# Mutation of a minibinder against 7,8-dihydroneopterin aldolase

The target was 7,8-dihydroneopterin aldolase from Gammaproteobacteria.

Target sequence: MITIRIKDLRLRTYIGFNDDERQKRQDVVINVRFSYMADHAAETDDVKYAVNYRTITKDIIRLVEEGRFMLLERLAAEVLELVMSHPKIGFAEVEVDKPHALRFSDSVSATLSASR

Starting binder sequence: QELKVTTAPLKFKQGGYPYALSITIVFKAKNKKEARKKVKIFAEDLKEMLERAFASLSKKERKKLVKKAVESFEKEGEKEVKKINN

Folding the sequences together gives this model.
Amino acid sequence: MITIRIKDLRLRTYIGFNDDERQKRQDVVINVRFSYMADHAAETDDVKYAVNYRTITKDIIRLVEEGRFMLLERLAAEVLELVMSHPKIGFAEVEVDKPHALRFSDSVSATLSASR
Amino acid sequence: QELKVTTAPLKFKQGGYPYALSITIVFKAKNKKEARKKVKIFAEDLKEMLERAFASLSKKERKKLVKKAVESFEKEGEKEVKKINN
Repeated sequence: MITIRIKDLRLRTYIGFNDDERQKRQDVVINVRFSYMADHAAETDDVKYAVNYRTITKDIIRLVEEGRFMLLERLAAEVLELVMSHPKIGFAEVEVDKPHALRFSDSVSATLSASR
Repeated sequence: QELKVTTAPLKFKQGGYPYALSITIVFKAKNKKEARKKVKIFAEDLKEMLERAFASLSKKERKKLVKKAVESFEKEGEKEVKKINN
């Protein structure tokens, strides 16, 4: 079993339900890890047996930057669903961090995971 | 001093699919008194957030999950507060 990590993907999106938050893009930091059975890919060095993390990364960027979200957990869930839509993936975890999401906090993050 | 308080994982099913959700809040406090005050404020903020996030679940399941999250946050928050040197 191989785990791939997409680390510290810094993107901009509309995130939050307040009027100010709906009018201006804000920074979010996304971390994704996913696992799949890669025995064939590792043994053969054949790309057809590997999950294409470049495609997943591009799809995540598009989903987030073209999207509009009220809740951190909604954003995390949509990214997670995208990753888990790849049938070879048996486990994924998505963390979405929003700096200054709450008054008096440095950051709030939501971490959502799923397995099949 | 910087505090990092993470809820215990909330496990639930939606559309037949199992999920685990954790919320982490990072904040600063100068002493235990300020830290406890902020944990209370953030517990109320967390309650409001999760009521909206779980709006699609049944009222009974939503109440259960939100209660577990808030209790977990306060419990983990007090553990972090106790680490502060006054």

All structures and effects on binding were predicted by computation, and none was measured.

## Step 1: p.Phe12Tyr

Our model suggested that p.Phe12Tyr hindered recognition of the target. Phe12, in the binder's second strand, had only grazed target Leu112, and with tyrosine there the binder could not be placed reliably. The added hydroxyl may have been poorly suited to a nonpolar setting, although no dependable structure was available to confirm this. The starting design remained the current lead.

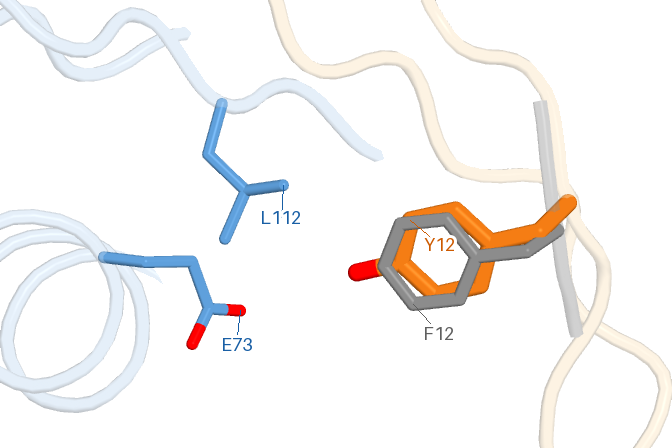
Close-up of p.Phe12Tyr, with the old side chain in gray, the new one in orange, and target Glu73 and Leu112 in blue. Dashes in these pictures mark polar contacts in a single prediction; some don't hold up in repeat predictions, and the text doesn't count them.

## Step 2: p.Arg52Trp

The main finding for p.Arg52Trp was that it weakened the predicted interaction with the target. Arg52, in the binder's first helix, had rested against target Phe17 and Leu71, whereas the variant gave no well-defined complex. Those hydrophobic neighbors might seem to suit tryptophan, but its rigid ring system possibly fitted less well than the flexible arginine chain. Arg52 was retained.

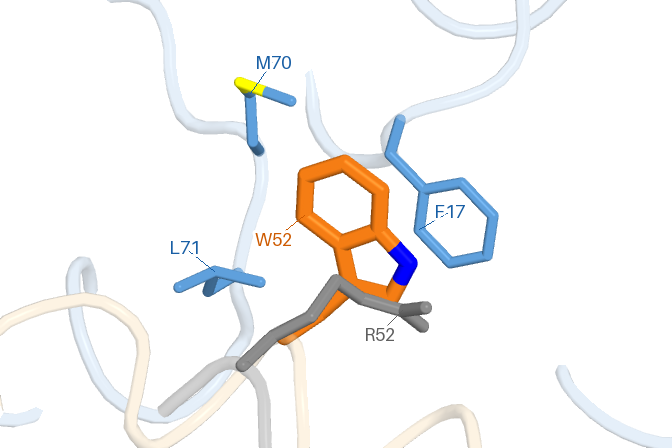
The p.Arg52Trp mutation beside target Phe17, Met70 and Leu71.

## Step 3: p.Phe27Asn

According to the model, p.Phe27Asn left the interface about as strong as in the current lead. Phe27, in the binder's third strand, had made only marginal contact with target Phe104, Ser105 and Asp106. Asn27 formed a hydrogen bond to the Phe104 backbone and lay against Ser105.

Elsewhere, binder Lys28 and Arg52 lost their packing against target Asp106 and Leu71, respectively, and binder Glu2 was no longer near the like charge of Asp106. Gains and losses may have cancelled, and the mutation was not kept.

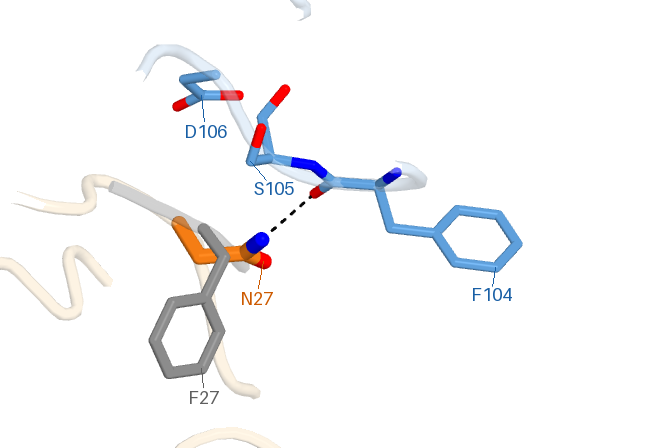
The p.Phe27Asn mutation with target Phe104, Ser105 and Asp106.

## Step 4: p.Phe42Arg

Once p.Phe42Arg was introduced, the predicted interaction persisted at about the same strength. Phe42, in the binder's first helix, had packed against the target loop residues Leu102, Phe104 and Ser105. Arg42 instead formed a salt bridge with target Asp106, while binder Lys28 and Asp45 lost their packing against Asp106 and Leu102, respectively. The new charge pair appeared to compensate for the lost packing without exceeding it, and Phe42 stayed.

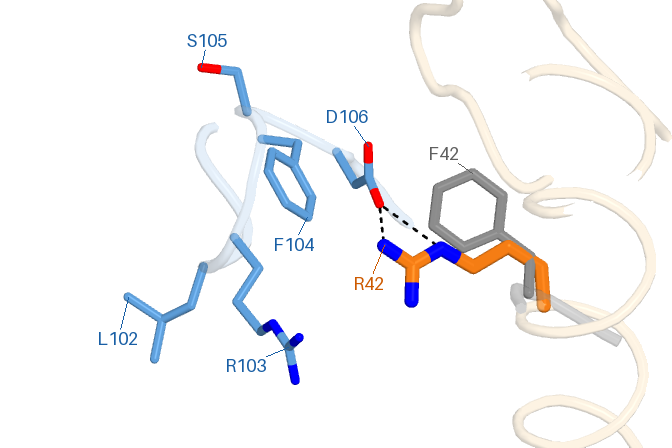
The p.Phe42Arg mutation alongside target residues Leu102 to Asp106.

## Step 5: p.Tyr19Lys

Our model suggested that p.Tyr19Lys greatly enhanced recognition of the target. Tyr19, in the binder's third strand, had lain against target Leu80, Leu112 and Ala114, whereas Lys19 only brushed Ser113 and Ala114. The gains appeared elsewhere along the strand. Binder Pro18 acquired a backbone hydrogen bond with target Ser115, and binder Lys28 exchanged its packing against target Asp106 for a salt bridge.

One interpretation was that the bulky ring had kept the binder's strand from settling along the target's, and that the slimmer, more flexible lysine allowed both ends to engage. The variant became the current lead.

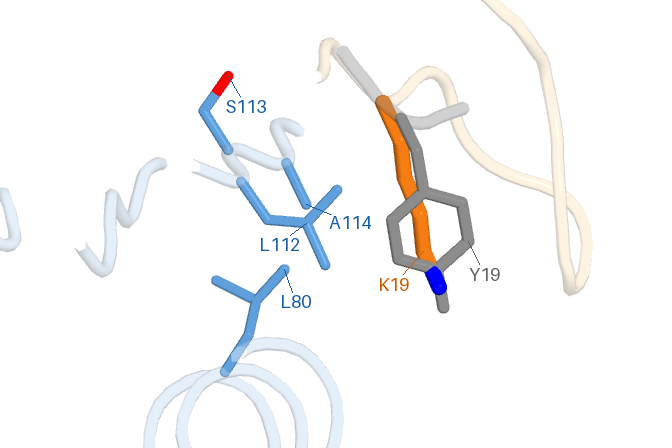
The p.Tyr19Lys mutation with target Leu80, Leu112, Ser113 and Ala114.

## Step 6: p.Leu21Pro

The key point about p.Leu21Pro was that it severely weakened the predicted interaction. Leu21, within the binder's third strand, had packed against target Leu112, and the proline variant had no reliable binding arrangement. Proline lacks an amide hydrogen and restricts the backbone, so it probably distorted the strand between binder Ala20 and Ser22, both of which paired with the target backbone. The mutation was discarded.

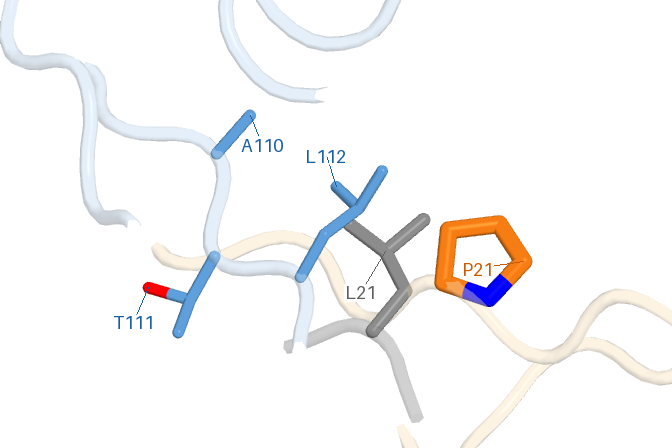
The p.Leu21Pro mutation opposite target Ala110, Thr111 and Leu112.

## Step 7: p.Val26Asp

The model indicated that p.Val26Asp weakened the interface with the target. Val26, in the binder's third strand, had made backbone hydrogen bonds with target Asp106 and Ser107 and packed against Asp106. Asp26 kept the backbone bonds and added a hydrogen bond to Ser107, but it lost the packing and brought a negative charge near target Asp97.

That repulsion plausibly outweighed both the extra bond and the separation of binder Glu2 from target Asp106. The current lead kept Val26.

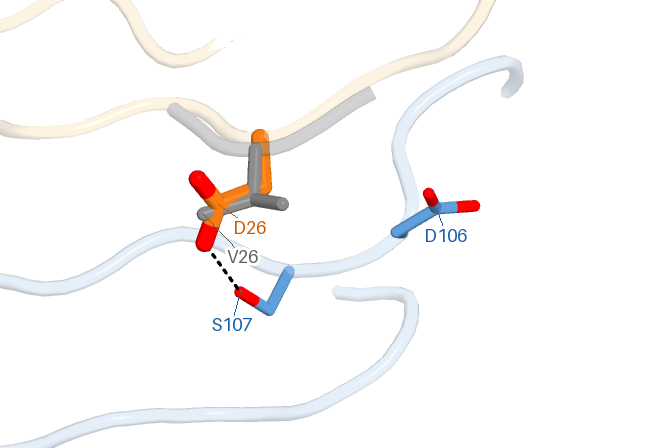
The p.Val26Asp mutation next to target Asp106 and Ser107.

## Step 8: p.Phe27Gly

With p.Phe27Gly in place, the modelled interaction was essentially as strong as before. Like the phenylalanine it replaced, binder Gly27 only skimmed target Phe104, Ser105 and Asp106. Binder Met49 gained contact with target Val108, binder Phe42 lost contact with target Leu102, and binder Glu2 and the Val26 side chain no longer lay close to Asp106.

Together with the asparagine variant, this suggested that the ring at position 27 contributed little to the interface. The mutation was not adopted.

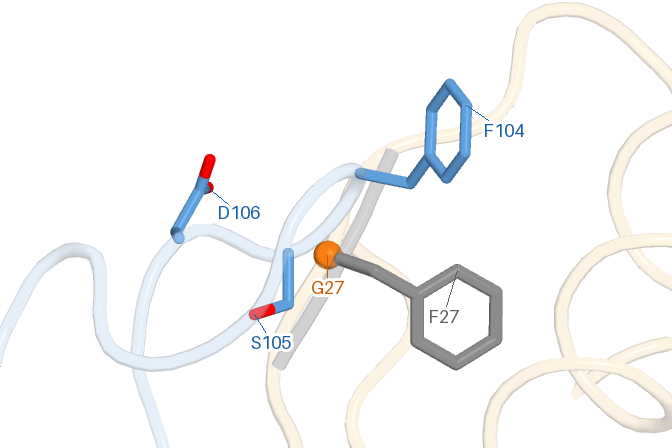
The p.Phe27Gly mutation near target Phe104, Ser105 and Asp106.

## Step 9: p.Ala69Gly

Our model suggested that p.Ala69Gly enhanced recognition of the target. Position 69, in the binder's second helix, made no consistent target contact as either alanine or glycine. The only contact gained was between binder Met49 and target Val108, perhaps through a small shift in helix packing.

That contact had also appeared with p.Phe27Gly, without net benefit, so the contacts did not fully explain the result. The mutation joined p.Tyr19Lys in the current lead.

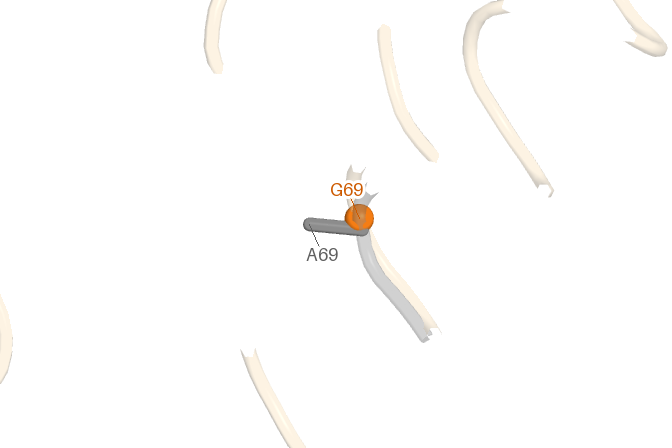
The p.Ala69Gly mutation, with no target residue near enough to be drawn.

## Step 10: p.Pro18Asn

The main finding for p.Pro18Asn was that it strengthened the predicted interaction with the target. Asn18, near the start of the binder's third strand, preserved the backbone hydrogen bond that proline had made with target Ser115. Its neighbor, binder Tyr17, gained packing against target Met84 and Arg116.

Releasing the constraint of the proline ring may have let this end of the strand lay Tyr17 more fully on the target. The mutation was carried forward with p.Tyr19Lys and p.Ala69Gly.

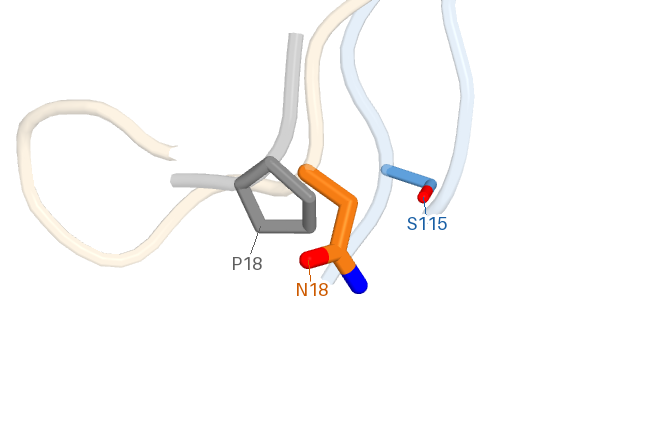
The p.Pro18Asn mutation beside target Ser115.

## Step 11: p.Glu2Lys

According to the model, p.Glu2Lys left the strength of the interface about the same. Glu2, in the binder's first strand, had sat near the like charge of target Asp106. Lys2 removed that pairing but scarcely reached Asp106, and binder Lys28 went from a salt bridge with Asp106 to simple packing. Any relief from repulsion may have been offset by the lost bridge, and the current lead was unchanged.

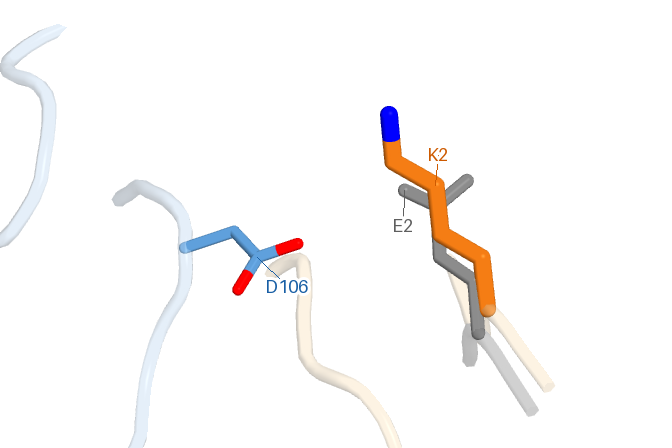
The p.Glu2Lys mutation with target Asp106.

## Step 12: p.Thr24Ser

After p.Thr24Ser was introduced, the predicted interaction persisted essentially unaltered. At this position in the binder's third strand, threonine and serine made the same backbone hydrogen bond with target Ser109. Because the contact ran through the main chain, the threonine methyl group appeared dispensable. Thr24 was retained.

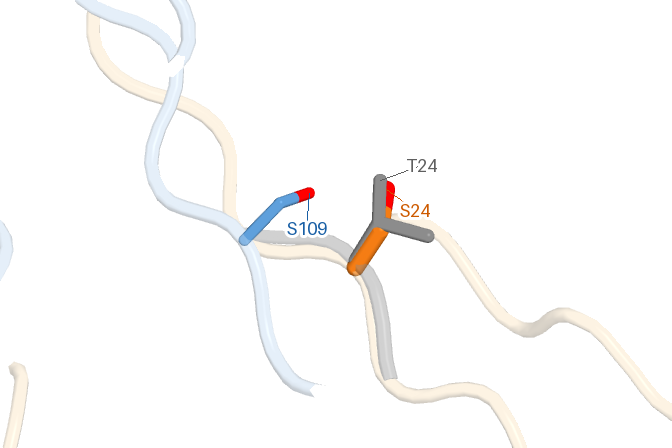
The p.Thr24Ser mutation opposite target Ser109.

## Step 13: p.Tyr17Leu

Our model suggested that p.Tyr17Leu did not appreciably affect recognition of the target. Leu17, in the binder's third strand, covered target Met84, Ala114 and Arg116, as tyrosine had done. A sizeable nonpolar side chain therefore seemed sufficient for this patch, without an aromatic ring or a hydroxyl. The current lead kept Tyr17.

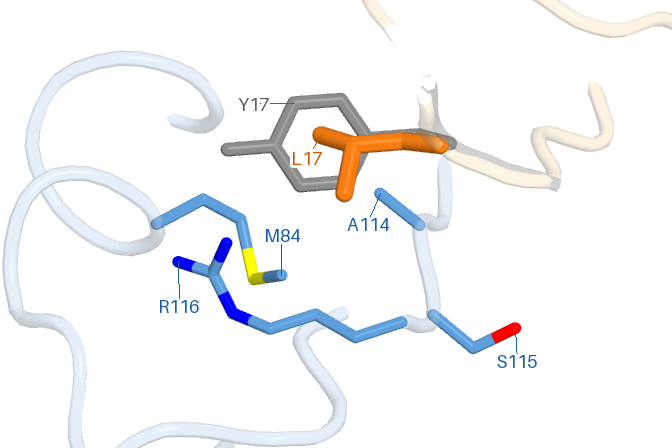
The p.Tyr17Leu mutation among target Met84, Ala114, Ser115 and Arg116.

## Step 14: p.Val26Asn

The key point about p.Val26Asn was that it left predicted binding much as it was. Binder Asn26 maintained the backbone bonds with target Asp106 and Ser107, and traded valine's packing against Asp106 for a further hydrogen bond to Ser107. Binder Ile41 gained contact with target Phe104, and binder Glu2 was no longer near Asp106.

Aspartate, which is similar in shape, had made the same hydrogen bonds in an earlier lead and fared worse. The comparison pointed to its charge near target Asp97 as the likely liability. Asparagine offered no advantage over valine and was not kept.

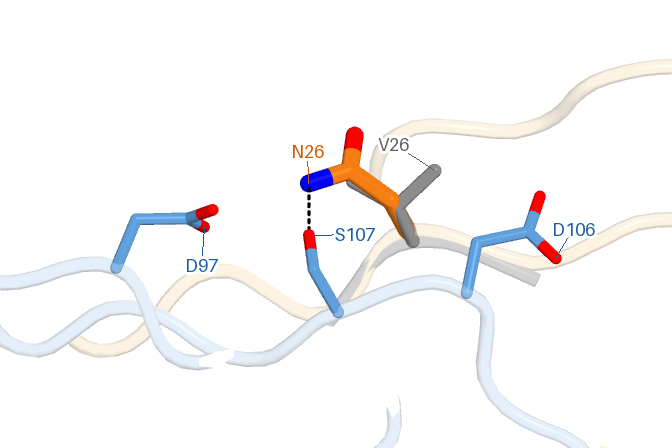
The p.Val26Asn mutation with target Asp97, Asp106 and Ser107.

## Step 15: p.Glu44Lys

The model indicated that p.Glu44Lys left the interface intact. Neither residue at this position in the binder's first helix made lasting contact with the target, which probably explained why a full charge reversal was tolerated. The mutation was not carried forward.

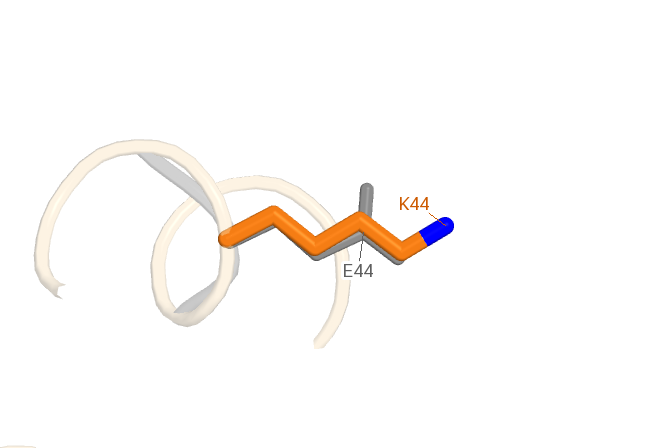
The p.Glu44Lys mutation, with no target residue close enough to appear.

## Step 16: p.Glu2Leu

Once p.Glu2Leu was introduced, the computed interaction remained about as strong as in the current lead. Binder Leu2 removed the negative charge near target Asp106 and made only glancing contact with it, while binder Lys28 gained packing against that residue. Since neither reversing nor removing the charge helped, repulsion from Glu2 was probably minor. Glu2 was retained.

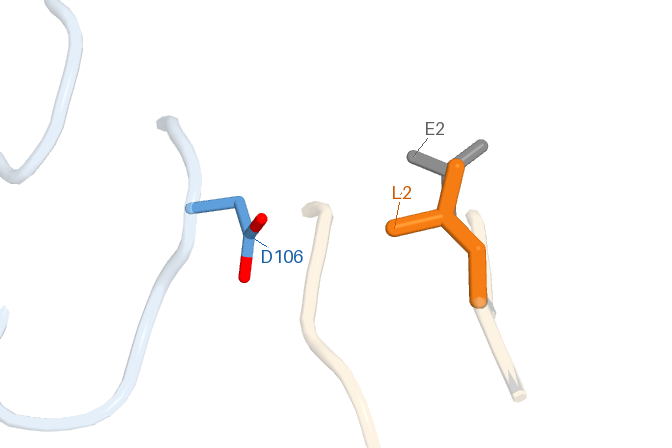
The p.Glu2Leu mutation near target Asp106.

## The design carrying p.Pro18Asn, p.Tyr19Lys and p.Ala69Gly

The best design overall combined these three mutations. It was predicted to bind far better than the starting design, and its interface was modelled with confidence.

Final binder sequence: QELKVTTAPLKFKQGGYNKALSITIVFKAKNKKEARKKVKIFAEDLKEMLERAFASLSKKERKKLVKKGVESFEKEGEKEVKKINN

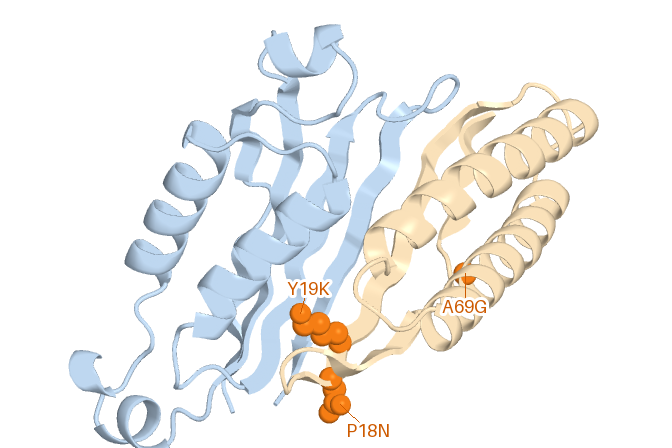
The whole final complex, with the target in pale blue, the binder in pale orange and the side chains that differ from the start as orange spheres.

## What the predictions favored for this target

The predictions favored a binder strand paired along the target segment from Asp106 to Ser115. Binder residues 18, 20, 22, 24 and 26 supplied the backbone hydrogen bonds. Asparagine served better than proline at 18, threonine or serine suited 24, and uncharged valine or asparagine suited 26. Between these positions, the hydrophobic binder residues Leu21, Ile23 and Ile25 lay against target Leu112, Ala110 and Val108, respectively.

At one end of the binder strand, tyrosine or leucine at 17 covered the patch around target Met84, and flexible lysine was strongly preferred to tyrosine at 19. At the other end, binder Lys28 formed a salt bridge with target Asp106. The binder's first helix added packing from Phe42 and Asp45 around target Leu102, from Arg52 against Leu71 and from Ala53 against Glu73, although arginine could stand in at 42. Away from the interface, glycine was favored over alanine at binder position 69, for unclear reasons.

The mutations tried at binder positions 2, 27 and 44 made little predicted difference. The predictions argued against tyrosine at 12, tryptophan at 52, a negative charge at 26 and, most strongly, proline at 21 within the pairing strand.